# Replacements at a nanobody's interface with a ketosteroid isomerase homolog

The target, a ketosteroid isomerase homolog from Mesorhizobium: MSSFAEFMERREAAAEAYVRGRSDKVEAMASETEPSTFFGPDGKVLAGRSAIVASYQAGASRFGSDGESRLDVMQSAEGGDIAYWCGIQRAIVEMDGKAVPMNLRVTELFRREDGDWRLVHRHADFLRE

The starting binder, a nanobody (VHH): EVQLVESGGGLVQPGGSLRLSCAASGFTFSDAYMSWVRQAPGKGLEWIGRISSSGNTKYNPSLKSLVTISRDNSKNTLYLQMNSLRAEDTATYYCAKRKGGALEDDKGDGGLAYWGQGTTVTVSS

In silico complex, binder last:
């Protein structure tokens, strides 16, 4: 059973793999037992594991291999089977051979399922400086 | 319990090369961002660089021509390759680990929570 602090290391690694074109780690984190919800930076709402996994796969297929990402956690807490973090995802993605900055304000909620943390809600939008 | 153990330090002549190793345990190494930091005698800590879980490296600009950071996830080992060593590279070299999500300052050395004992490199004739 991993603590949420240990899990966040895995979450950060999954985010970097994703911006480098690999969606397998973020897919493994999606909830198996309840609808998940994504509020993406495009202003759309996705609900349900199938829609979210398809969205991950479609997104990753557009990214080249040279992306990078960090999660700057501003707040987090764990209480029982629920945990959250919020902060800034600072990323550069490669699309069509070009480096594209993608800095997002992010809140993610997790529920413990089968001894591990699973994503049940993500809200992300573009950081404006 | 996070443990980091550096090795490979020693005496080397100017112009020489040396590869340091850091054996890691107590966490999932392949998910971790790992860093090297050094401290010359009588001086403060100097960040060398870091390598992300996916192998993306960033270096202190003043050292980037001298060093290469790599990792072998199958051996839970972080490496620092140093070339063209000079007397000013004499220092204790530390392997360090941040917690995931820790804030990083603009030099890349913020949030390093776990440190090894260090290994000493002496560059001398």
């Amino acid at each position: 059973m991993s603590s949420f602090a240990e899990f966040m290391e895995r979450r950060e690694a999954a985010a970097e793999a994703y911006v480098r074109g690999r969606s397998d780690k973020v897919e493994a984190m999606a909830s198996e037992t309840e609808p998940s919800t994504f509020f993406g930076p495009d202003g759309k709402v996705l609900a349900g594991r199938s829609a979210i996994v398809a969205s991950y796969q479609a997104g990753a297929s557009r990214f080249g291999s040279d992306g990078e990402s960090r999660l700057d956690v501003m707040q987090s807490a764990e209480g029982g089977d629920i945990a959250y973090w919020c902060g800034i995802q600072r990323a550069i993605v490669e699309m069509d051979g070009k480096a594209v900055p993608m800095n997002l304000r992010v809140t993610e909620l997790f529920r413990r399922e089968d001894g591990d943390w699973r994503l049940v809600h993500r809200h992300a939008d573009f950081l404006r400086e | 319990e996070v443990q980091l153990v550096e090795s490979g330090g020693g005496l080397v002549q100017p112009g020489g090369s040396l590869r340091l190793s850091c054996a890691a345990s107590g966490f999932t190494f392949s998910d971790a961002y790992m860093s090297w930091v050094r401290q010359a005698p009588g001086k403060g800590l100097e960040w060398i660089g870091r390598i992300s879980s996916s192998g993306n490296t960033k270096y202190n600009p003043s050292l980037k021509s001298l060093v290469t950071i790599s990792r072998d996830n199958s051996k839970n080992t972080l490496y620092l390759q140093m070339n063209s060593l000079r007397a000013e590279d004499t220092a204790t070299y530390y392997c360090a680990k941040r917690k995931g999500g820790a804030l990083e300052d603009d030099k890349g050395d913020g949030g390093l929570a776990y440190w090894g004992q260090g290994t000493t490199v002496t560059v001398s004739s």

The site on the target had two parts. A helical face ran from F4 to R20 and displayed the acidic residues E9, E12 and E16. Beside it, a mostly extended stretch from G67 to S76 offered exposed backbone and the alternating charges of E68, R70 and D72. The binder's CDR1 and CDR2 loops lay mainly against the helix, while CDR3 reached across to the strand. Numbering is sequential along each chain and follows no antibody scheme.

Each trial was made from the best design so far, called the parent, and compared with it. All structures and binding effects here were computed, and would need confirming by experiment.

## Trial 1: R98P and E104A

Both replacements removed a charge from CDR3, where R98 formed a salt bridge with target E12, and E104 lay against target R70 and paired with its charge. The modelled interaction became much weaker, and no reliable bound structure emerged. Giving up both salt bridges with nothing in their place was a plausible cause, though the cost could not be divided between them.

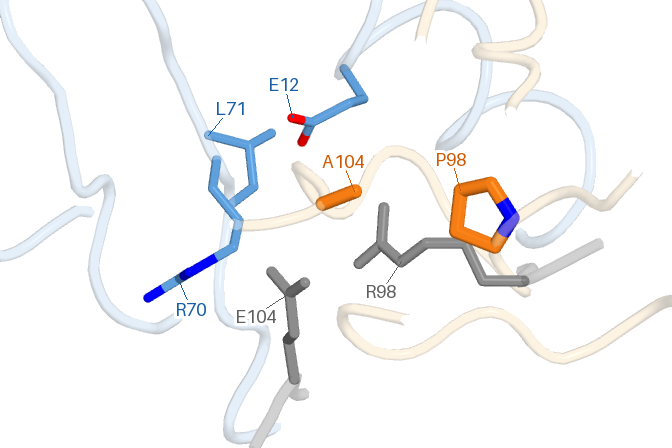
R98P and E104A near target E12, R70 and L71, with old side chains in gray, new ones in orange and target residues in blue. The close-ups each come from a single predicted structure, whose polar contacts are dashed; the description keeps to bonds found in a majority of the models.

## Trial 2: S54K and R98K

S54 in CDR2 hydrogen-bonded to target E16 through both backbone and side chain and rested against target R20, while binder R98 paired with target E12. Computed binding fell sharply, leaving the new contacts uncertain. Lysine may have been too long for the serine's close fit, or a poor substitute for arginine's broad guanidinium group.

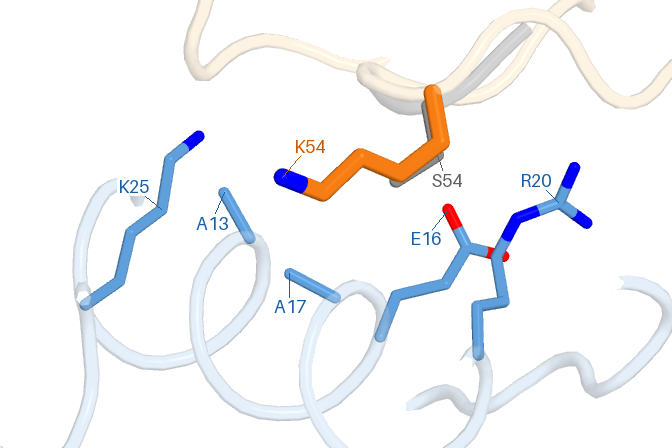
S54K overlaid on the parent's pose, near target A13, E16, A17 and R20.

## Trial 3: D31E and N56Y

Two binder side chains grew: D31, which sat against E9, R10 and A13 on the target helix, and N56, which touched target E68. By the model, this variant was far less likely to bind, and it could not be placed with confidence. Crowding at either position could have been responsible.

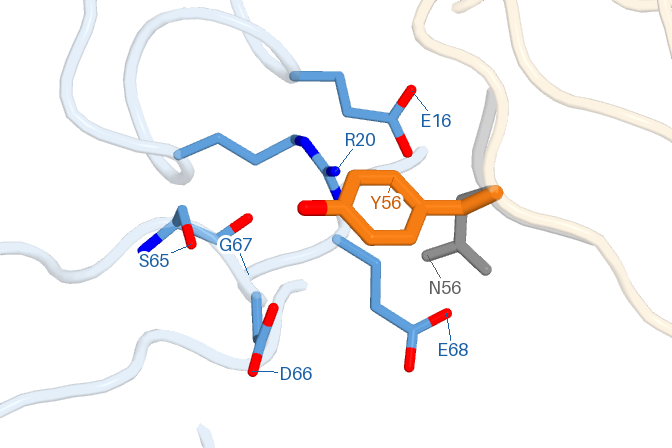
N56Y overlaid on the parent's pose, near target E16, R20, G67 and E68.

## Trial 4: Y33E

Y33 in CDR1 leaned on target E12 and hydrogen-bonded to the backbone of target S69. With glutamate there, computed binding went down steeply. No dependable structure was obtained, but in this background the acid apparently could not make up for the lost tyrosine contacts.

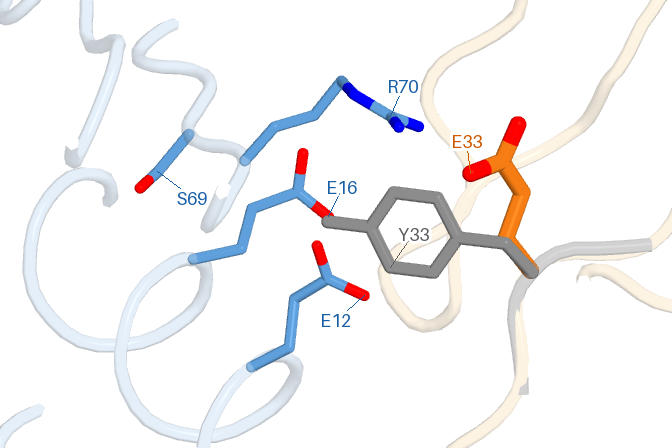
Y33E superimposed on the parent's pose, with target E12, E16, S69 and R70.

## Trial 5: G100Y

Tyrosine replaced G100, a CDR3 residue that only grazed target M8, E9 and E12. The modelled interaction got stronger, and this variant became the parent.

Y100 packed against target A5, M8 and V73 and hydrogen-bonded to target S76, while binder G101 lost its backbone hydrogen bond to target E12. The ring probably earned the gain by covering a largely nonpolar patch between helix and strand that glycine could not reach.

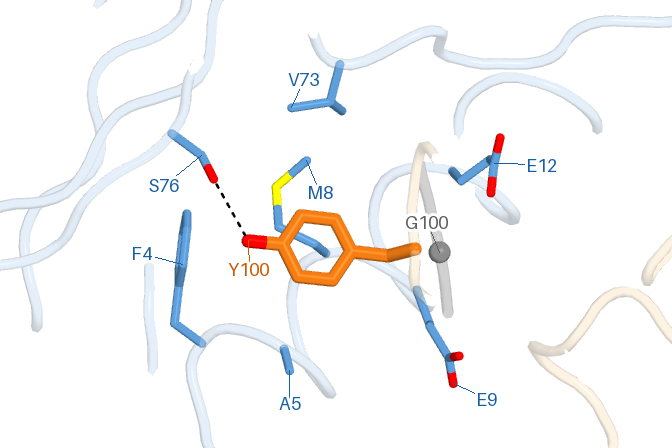
G100Y among target F4, A5, M8, V73 and S76.

## Trial 6: L103Y and E104Q

These CDR3 neighbours faced the target strand, L103 resting on D72 and E104 forming its salt bridge with R70. Replacing both made binding much less likely in the model, with no trustworthy placement. Glutamine kept glutamate's shape but lacked its charge, and tyrosine added bulk, so either could have disturbed this end of the loop.

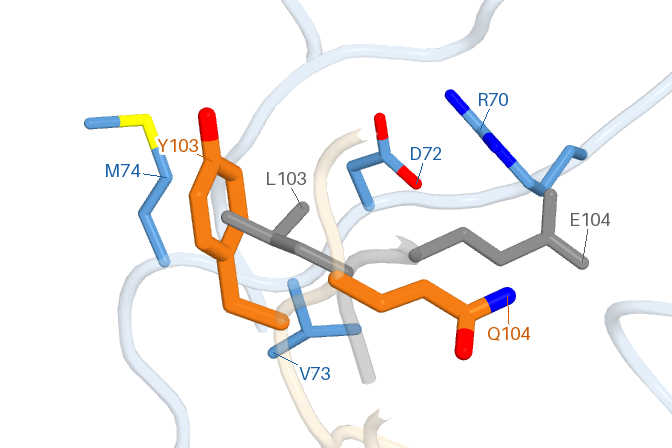
L103Y and E104Q beside target R70, D72, V73 and M74.

## Trial 7: Y33R and L103F

In the parent, binder Y33 touched target E12 and R70 and bonded to the backbone of target S69, while binder L103 lay on target D72. Computed binding dropped a long way.

R33 merely brushed target S69 and R70, F103 made no lasting contact, and binder N56 came away from target E68. Packing was thus lost in all the CDRs, which probably accounted for the drop without showing which replacement drove it.

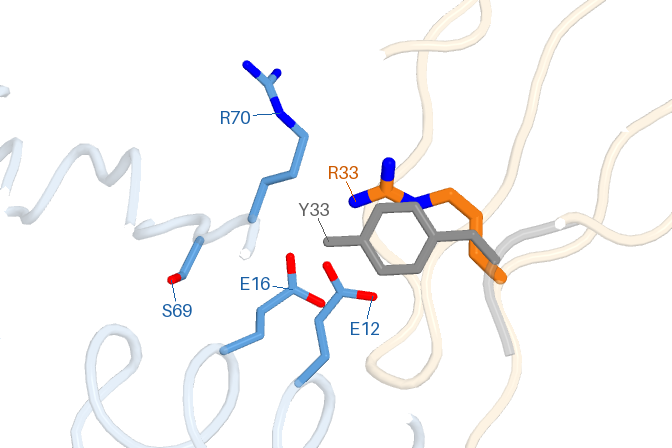
Y33R with target E12, E16, S69 and R70.

## Trial 8: S53D

S53 in CDR2 sat against target A13. Aspartate made the modelled interaction far weaker and left the bound arrangement unresolved. Since A13 lay among the target's E9, E12 and E16, the likely trouble was a carboxylate pressed into an already acidic surface.

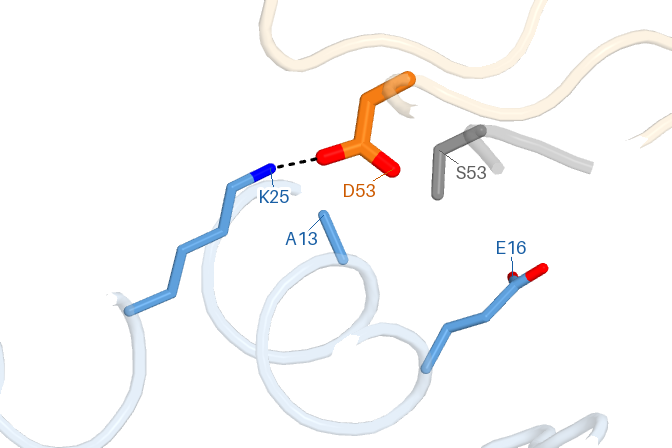
S53D with target A13, E16 and K25.

## Trial 9: K97Y and L103K

One lysine left CDR3 and another entered it. K97 had formed a salt bridge with target E9, and L103 had covered target D72. The variant was much less likely to bind, by the model, and its contacts could not be assigned. Any attraction between the new lysine and target D72 was evidently insufficient, perhaps because the bridge to the helix was gone.

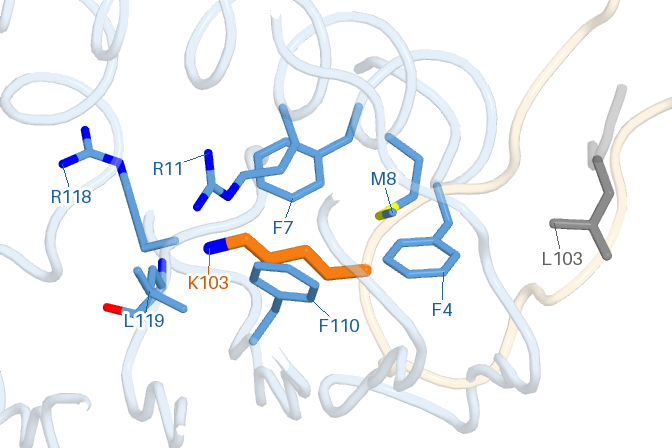
L103K overlaid on the parent's pose, with target F4, F7, M8, R11 and F110.

## Trial 10: D31T and L103Y

Binder D31 contacted target E9, R10 and A13, and binder L103 contacted target D72. With threonine and tyrosine in their places, computed binding went far down. Yet T31 and Y103 touched the same target residues as their predecessors, so the contacts did not explain the loss. Every variant with an aromatic residue at 103 had fared badly, although each also carried another replacement.

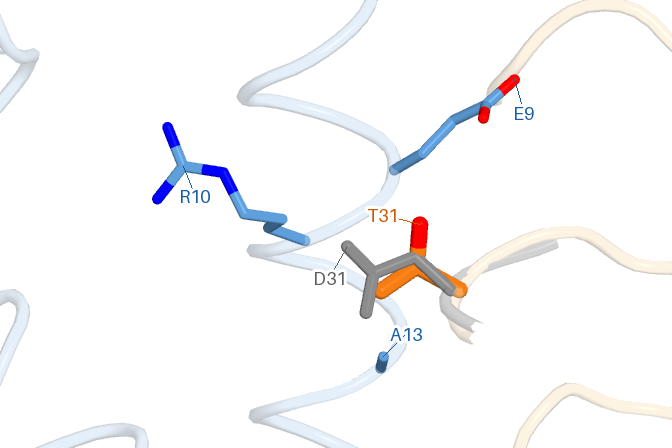
D31T against target E9, R10 and A13.

## Trial 11: A32S and K97Y

Both binder positions were near target E9, which A32 skimmed and K97 held in a salt bridge. The modelled interaction weakened greatly, and no convincing complex formed. K97Y was common to this trial and trial 9, suggesting that the bridge mattered, but it was never tested alone.

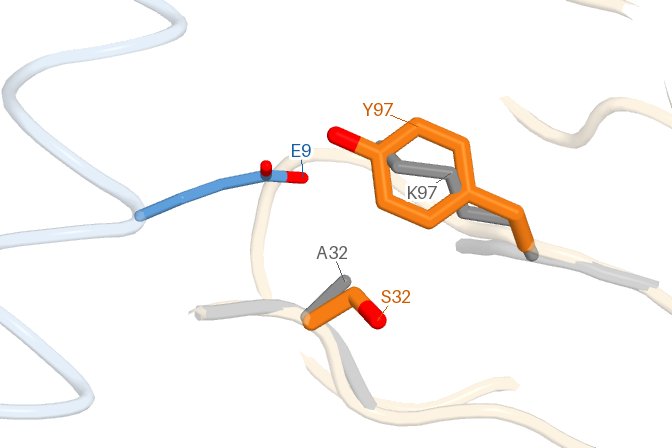
K97Y and A32S superimposed on the parent's pose, beside target E9.

## Trial 12: Y33R and L103I

Arginine again replaced binder Y33, which touched target E12, S69 and R70, and this time isoleucine replaced L103 over target D72. Computed binding went up, and both replacements joined Y100 in the parent.

R33 made only glancing contact with target S69 and R70, while I103 kept the packing on D72. This variant differed from that of trial 7 only at 103, so isoleucine was clearly preferred to phenylalanine. Its compact, branched shape may have fitted the strand better. Whether R33 itself helped was not established.

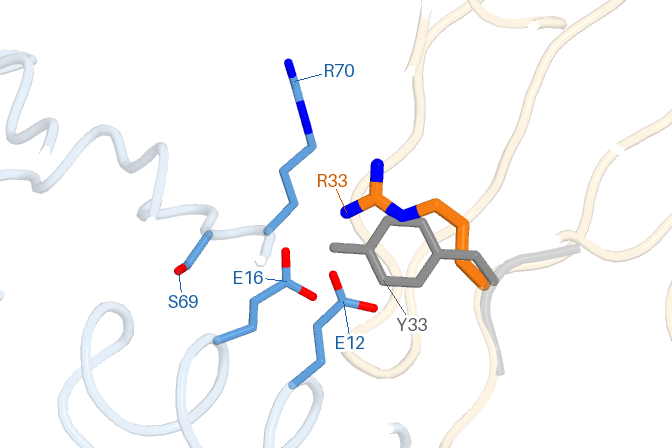
Y33R near target E12, E16, S69 and R70.

## Trial 13: R98P and D109I

In CDR3, R98 still paired with target E12, whereas D109 had no persistent contact with the target. The model made this variant more likely to bind, and both replacements were carried forward.

P98 scarcely reached target E9, and I109 made no steady contact either, but binder R33 now formed a salt bridge with target E12. That handover may explain why proline was tolerated here, since trial 1 had no arginine at 33 and had also removed E104. Any contribution from I109 was not visible in the contacts.

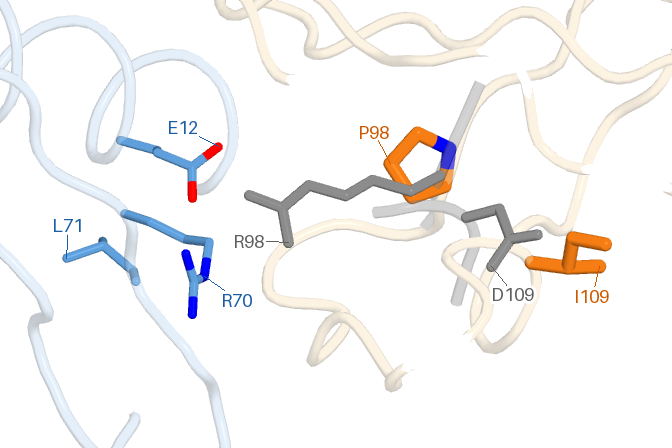
R98P and D109I, shown with target E12, R70 and L71.

## Trial 14: R33E and I103L

Binder R33, bridged to target E12 but close to the positive target R70, had its charge reversed, and I103 on target D72 reverted to leucine. The modelled interaction was much weaker, with no reliable structure to inspect. With proline at 98, the reversal presumably left E12 without a positive partner, and the leucine may have added to the cost.

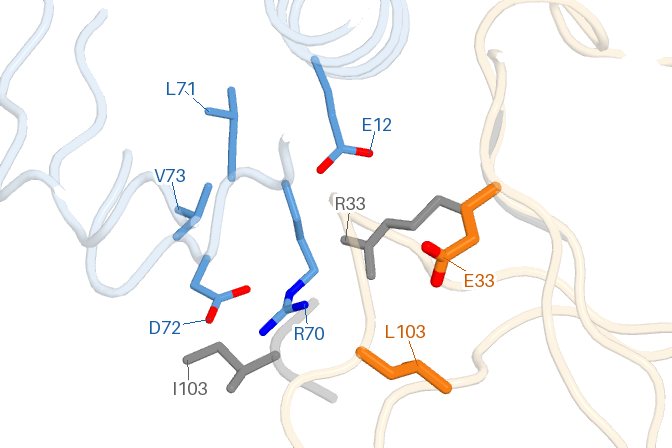
R33E and I103L overlaid on the parent's pose, near target E12, R70 and D72.

## Trial 15: G101M and I103E

Binder G101 made a backbone-to-backbone hydrogen bond with target V73, and binder I103 lay against target D72. Computed binding fell heavily, and the binder's position became uncertain. A side chain at 101 may have prevented the close approach of the backbones, while glutamate at 103 would have faced another acid.

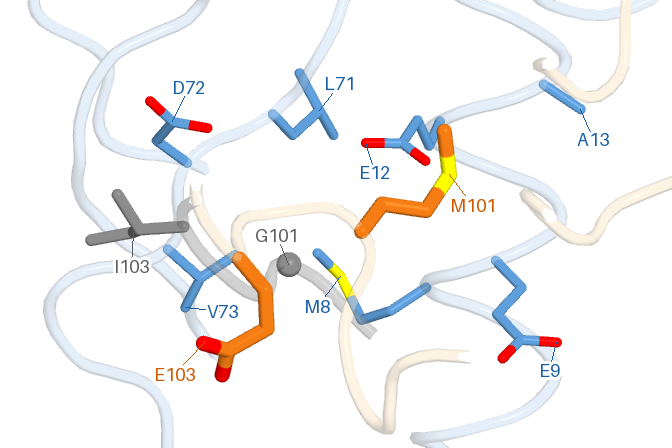
G101M and I103E superimposed on the parent's pose, with target M8, E12, D72 and V73.

## Trial 16: S53H

Histidine replaced the small binder serine that rested on target A13. Computed binding went down, though not drastically.

H53 touched target E12 as well as A13, and binder R50 gained a salt bridge with target E68. However, binder Y100 lost the contact it had in the parent with target F4, and binder E104 stopped packing against target R70. The larger ring seems to have shifted the binder at the expense of CDR3.

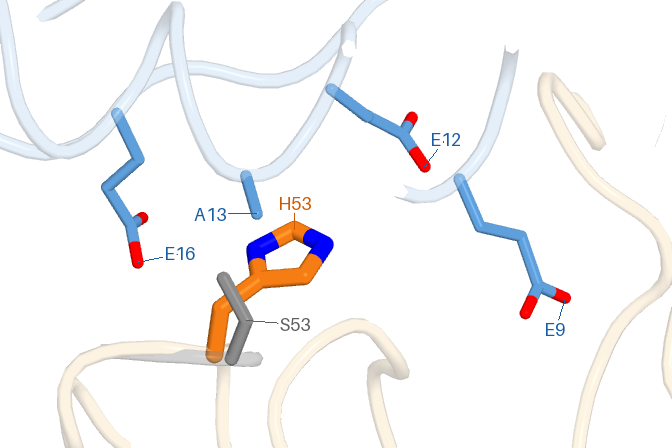
S53H among target E9, E12, A13 and E16.

## Trial 17: R33E

This replacement reversed the charge of binder R33 alone, removing its salt bridge with target E12 and its like-charge approach to target R70. By the model, binding became far less likely, and no pose was well supported. The leucine of trial 14 was therefore not needed for a large loss. An acid near E12, with no arginine to offset it, was the probable problem.

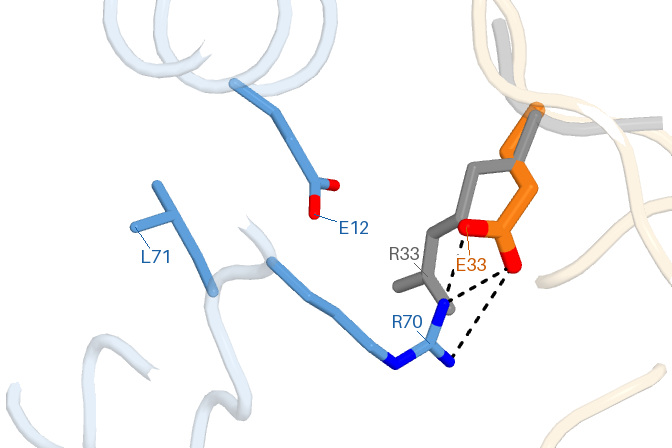
R33E with target E12, R70 and L71.

## Trial 18: R33E and P98R

Glutamate replaced binder R33, the partner of target E12, while arginine returned in place of P98, which had only brushed target E9. The modelled interaction grew stronger, and both replacements were kept.

E33 formed a salt bridge with target R70. R98 took back target E12, hydrogen-bonded to the backbone of target L71 and lay against R70 despite their like charges. Binder R50 also settled against R70, and binder K58 paired with target E68.

The comparison with trial 17 isolated the benefit of R98 beside E33, probably because target E12 and R70 each now had an opposite charge. Yet the same pair had fared badly in trial 4, so its value depended on one or more of binder Y100, I103 and I109.

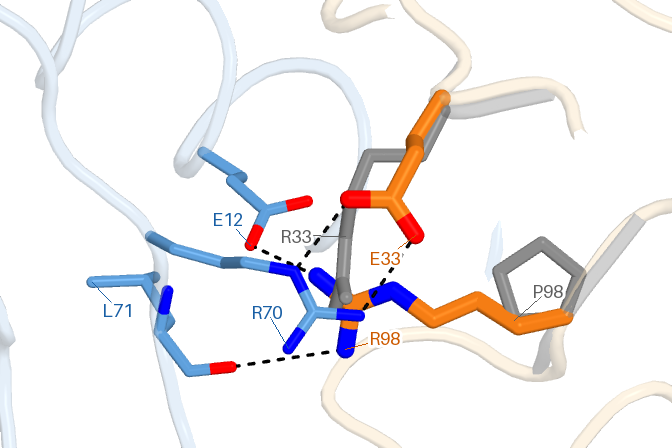
P98R and R33E beside target E12, R70 and L71.

## The resulting design and what the target favors

The variant from trial 18 was the best overall: EVQLVESGGGLVQPGGSLRLSCAASGFTFSDAEMSWVRQAPGKGLEWIGRISSSGNTKYNPSLKSLVTISRDNSKNTLYLQMNSLRAEDTATYYCAKRKYGAIEDDKGIGGLAYWGQGTTVTVSS

It differed from the start by Y33E, G100Y, L103I and D109I. Its computed binding was far stronger, and its interface was predicted with confidence.

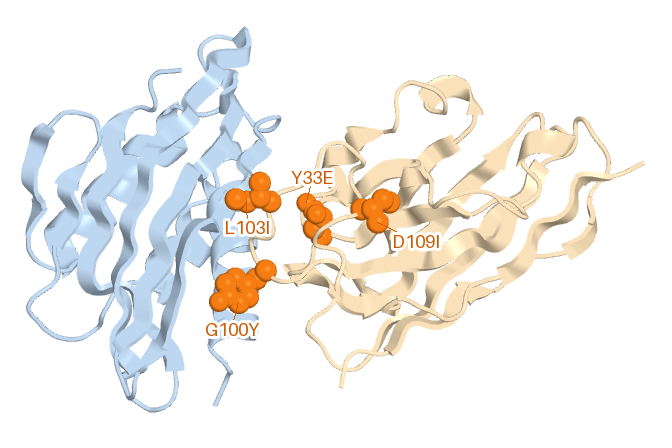
The whole final complex, with the target in pale blue, the binder in pale orange and side chains that differ from the start as orange spheres.

Along the target helix, the predictions favored positive partners for E9 and E12, supplied by binder K97 and R98, and small polar side chains around E16, supplied by binder S52, S54 and N56. Binder D31 rested on the same helix. Tyrosine at binder position 100, the only replacement to raise computed binding on its own, covered target F4, A5, M8 and V73.

Along the strand, they favored binder glycine at 101 against the backbone of target V73 and isoleucine at 103 over target D72. Complementary charges completed the fit, with binder E33 and E104 facing target R70 and binder K58 facing target E68.

The predictions argued against an acid or a bulky ring at binder position 53, and against leaving target E12 without an arginine from either 33 or 98. Less certainly, because the replacements came in pairs, they disfavored aromatic or charged residues at 103 and the loss of binder S54, K97, G101 or E104. Glutamate at 33 was favored only together with R98 and the altered CDR3, so those positions are best chosen as a set.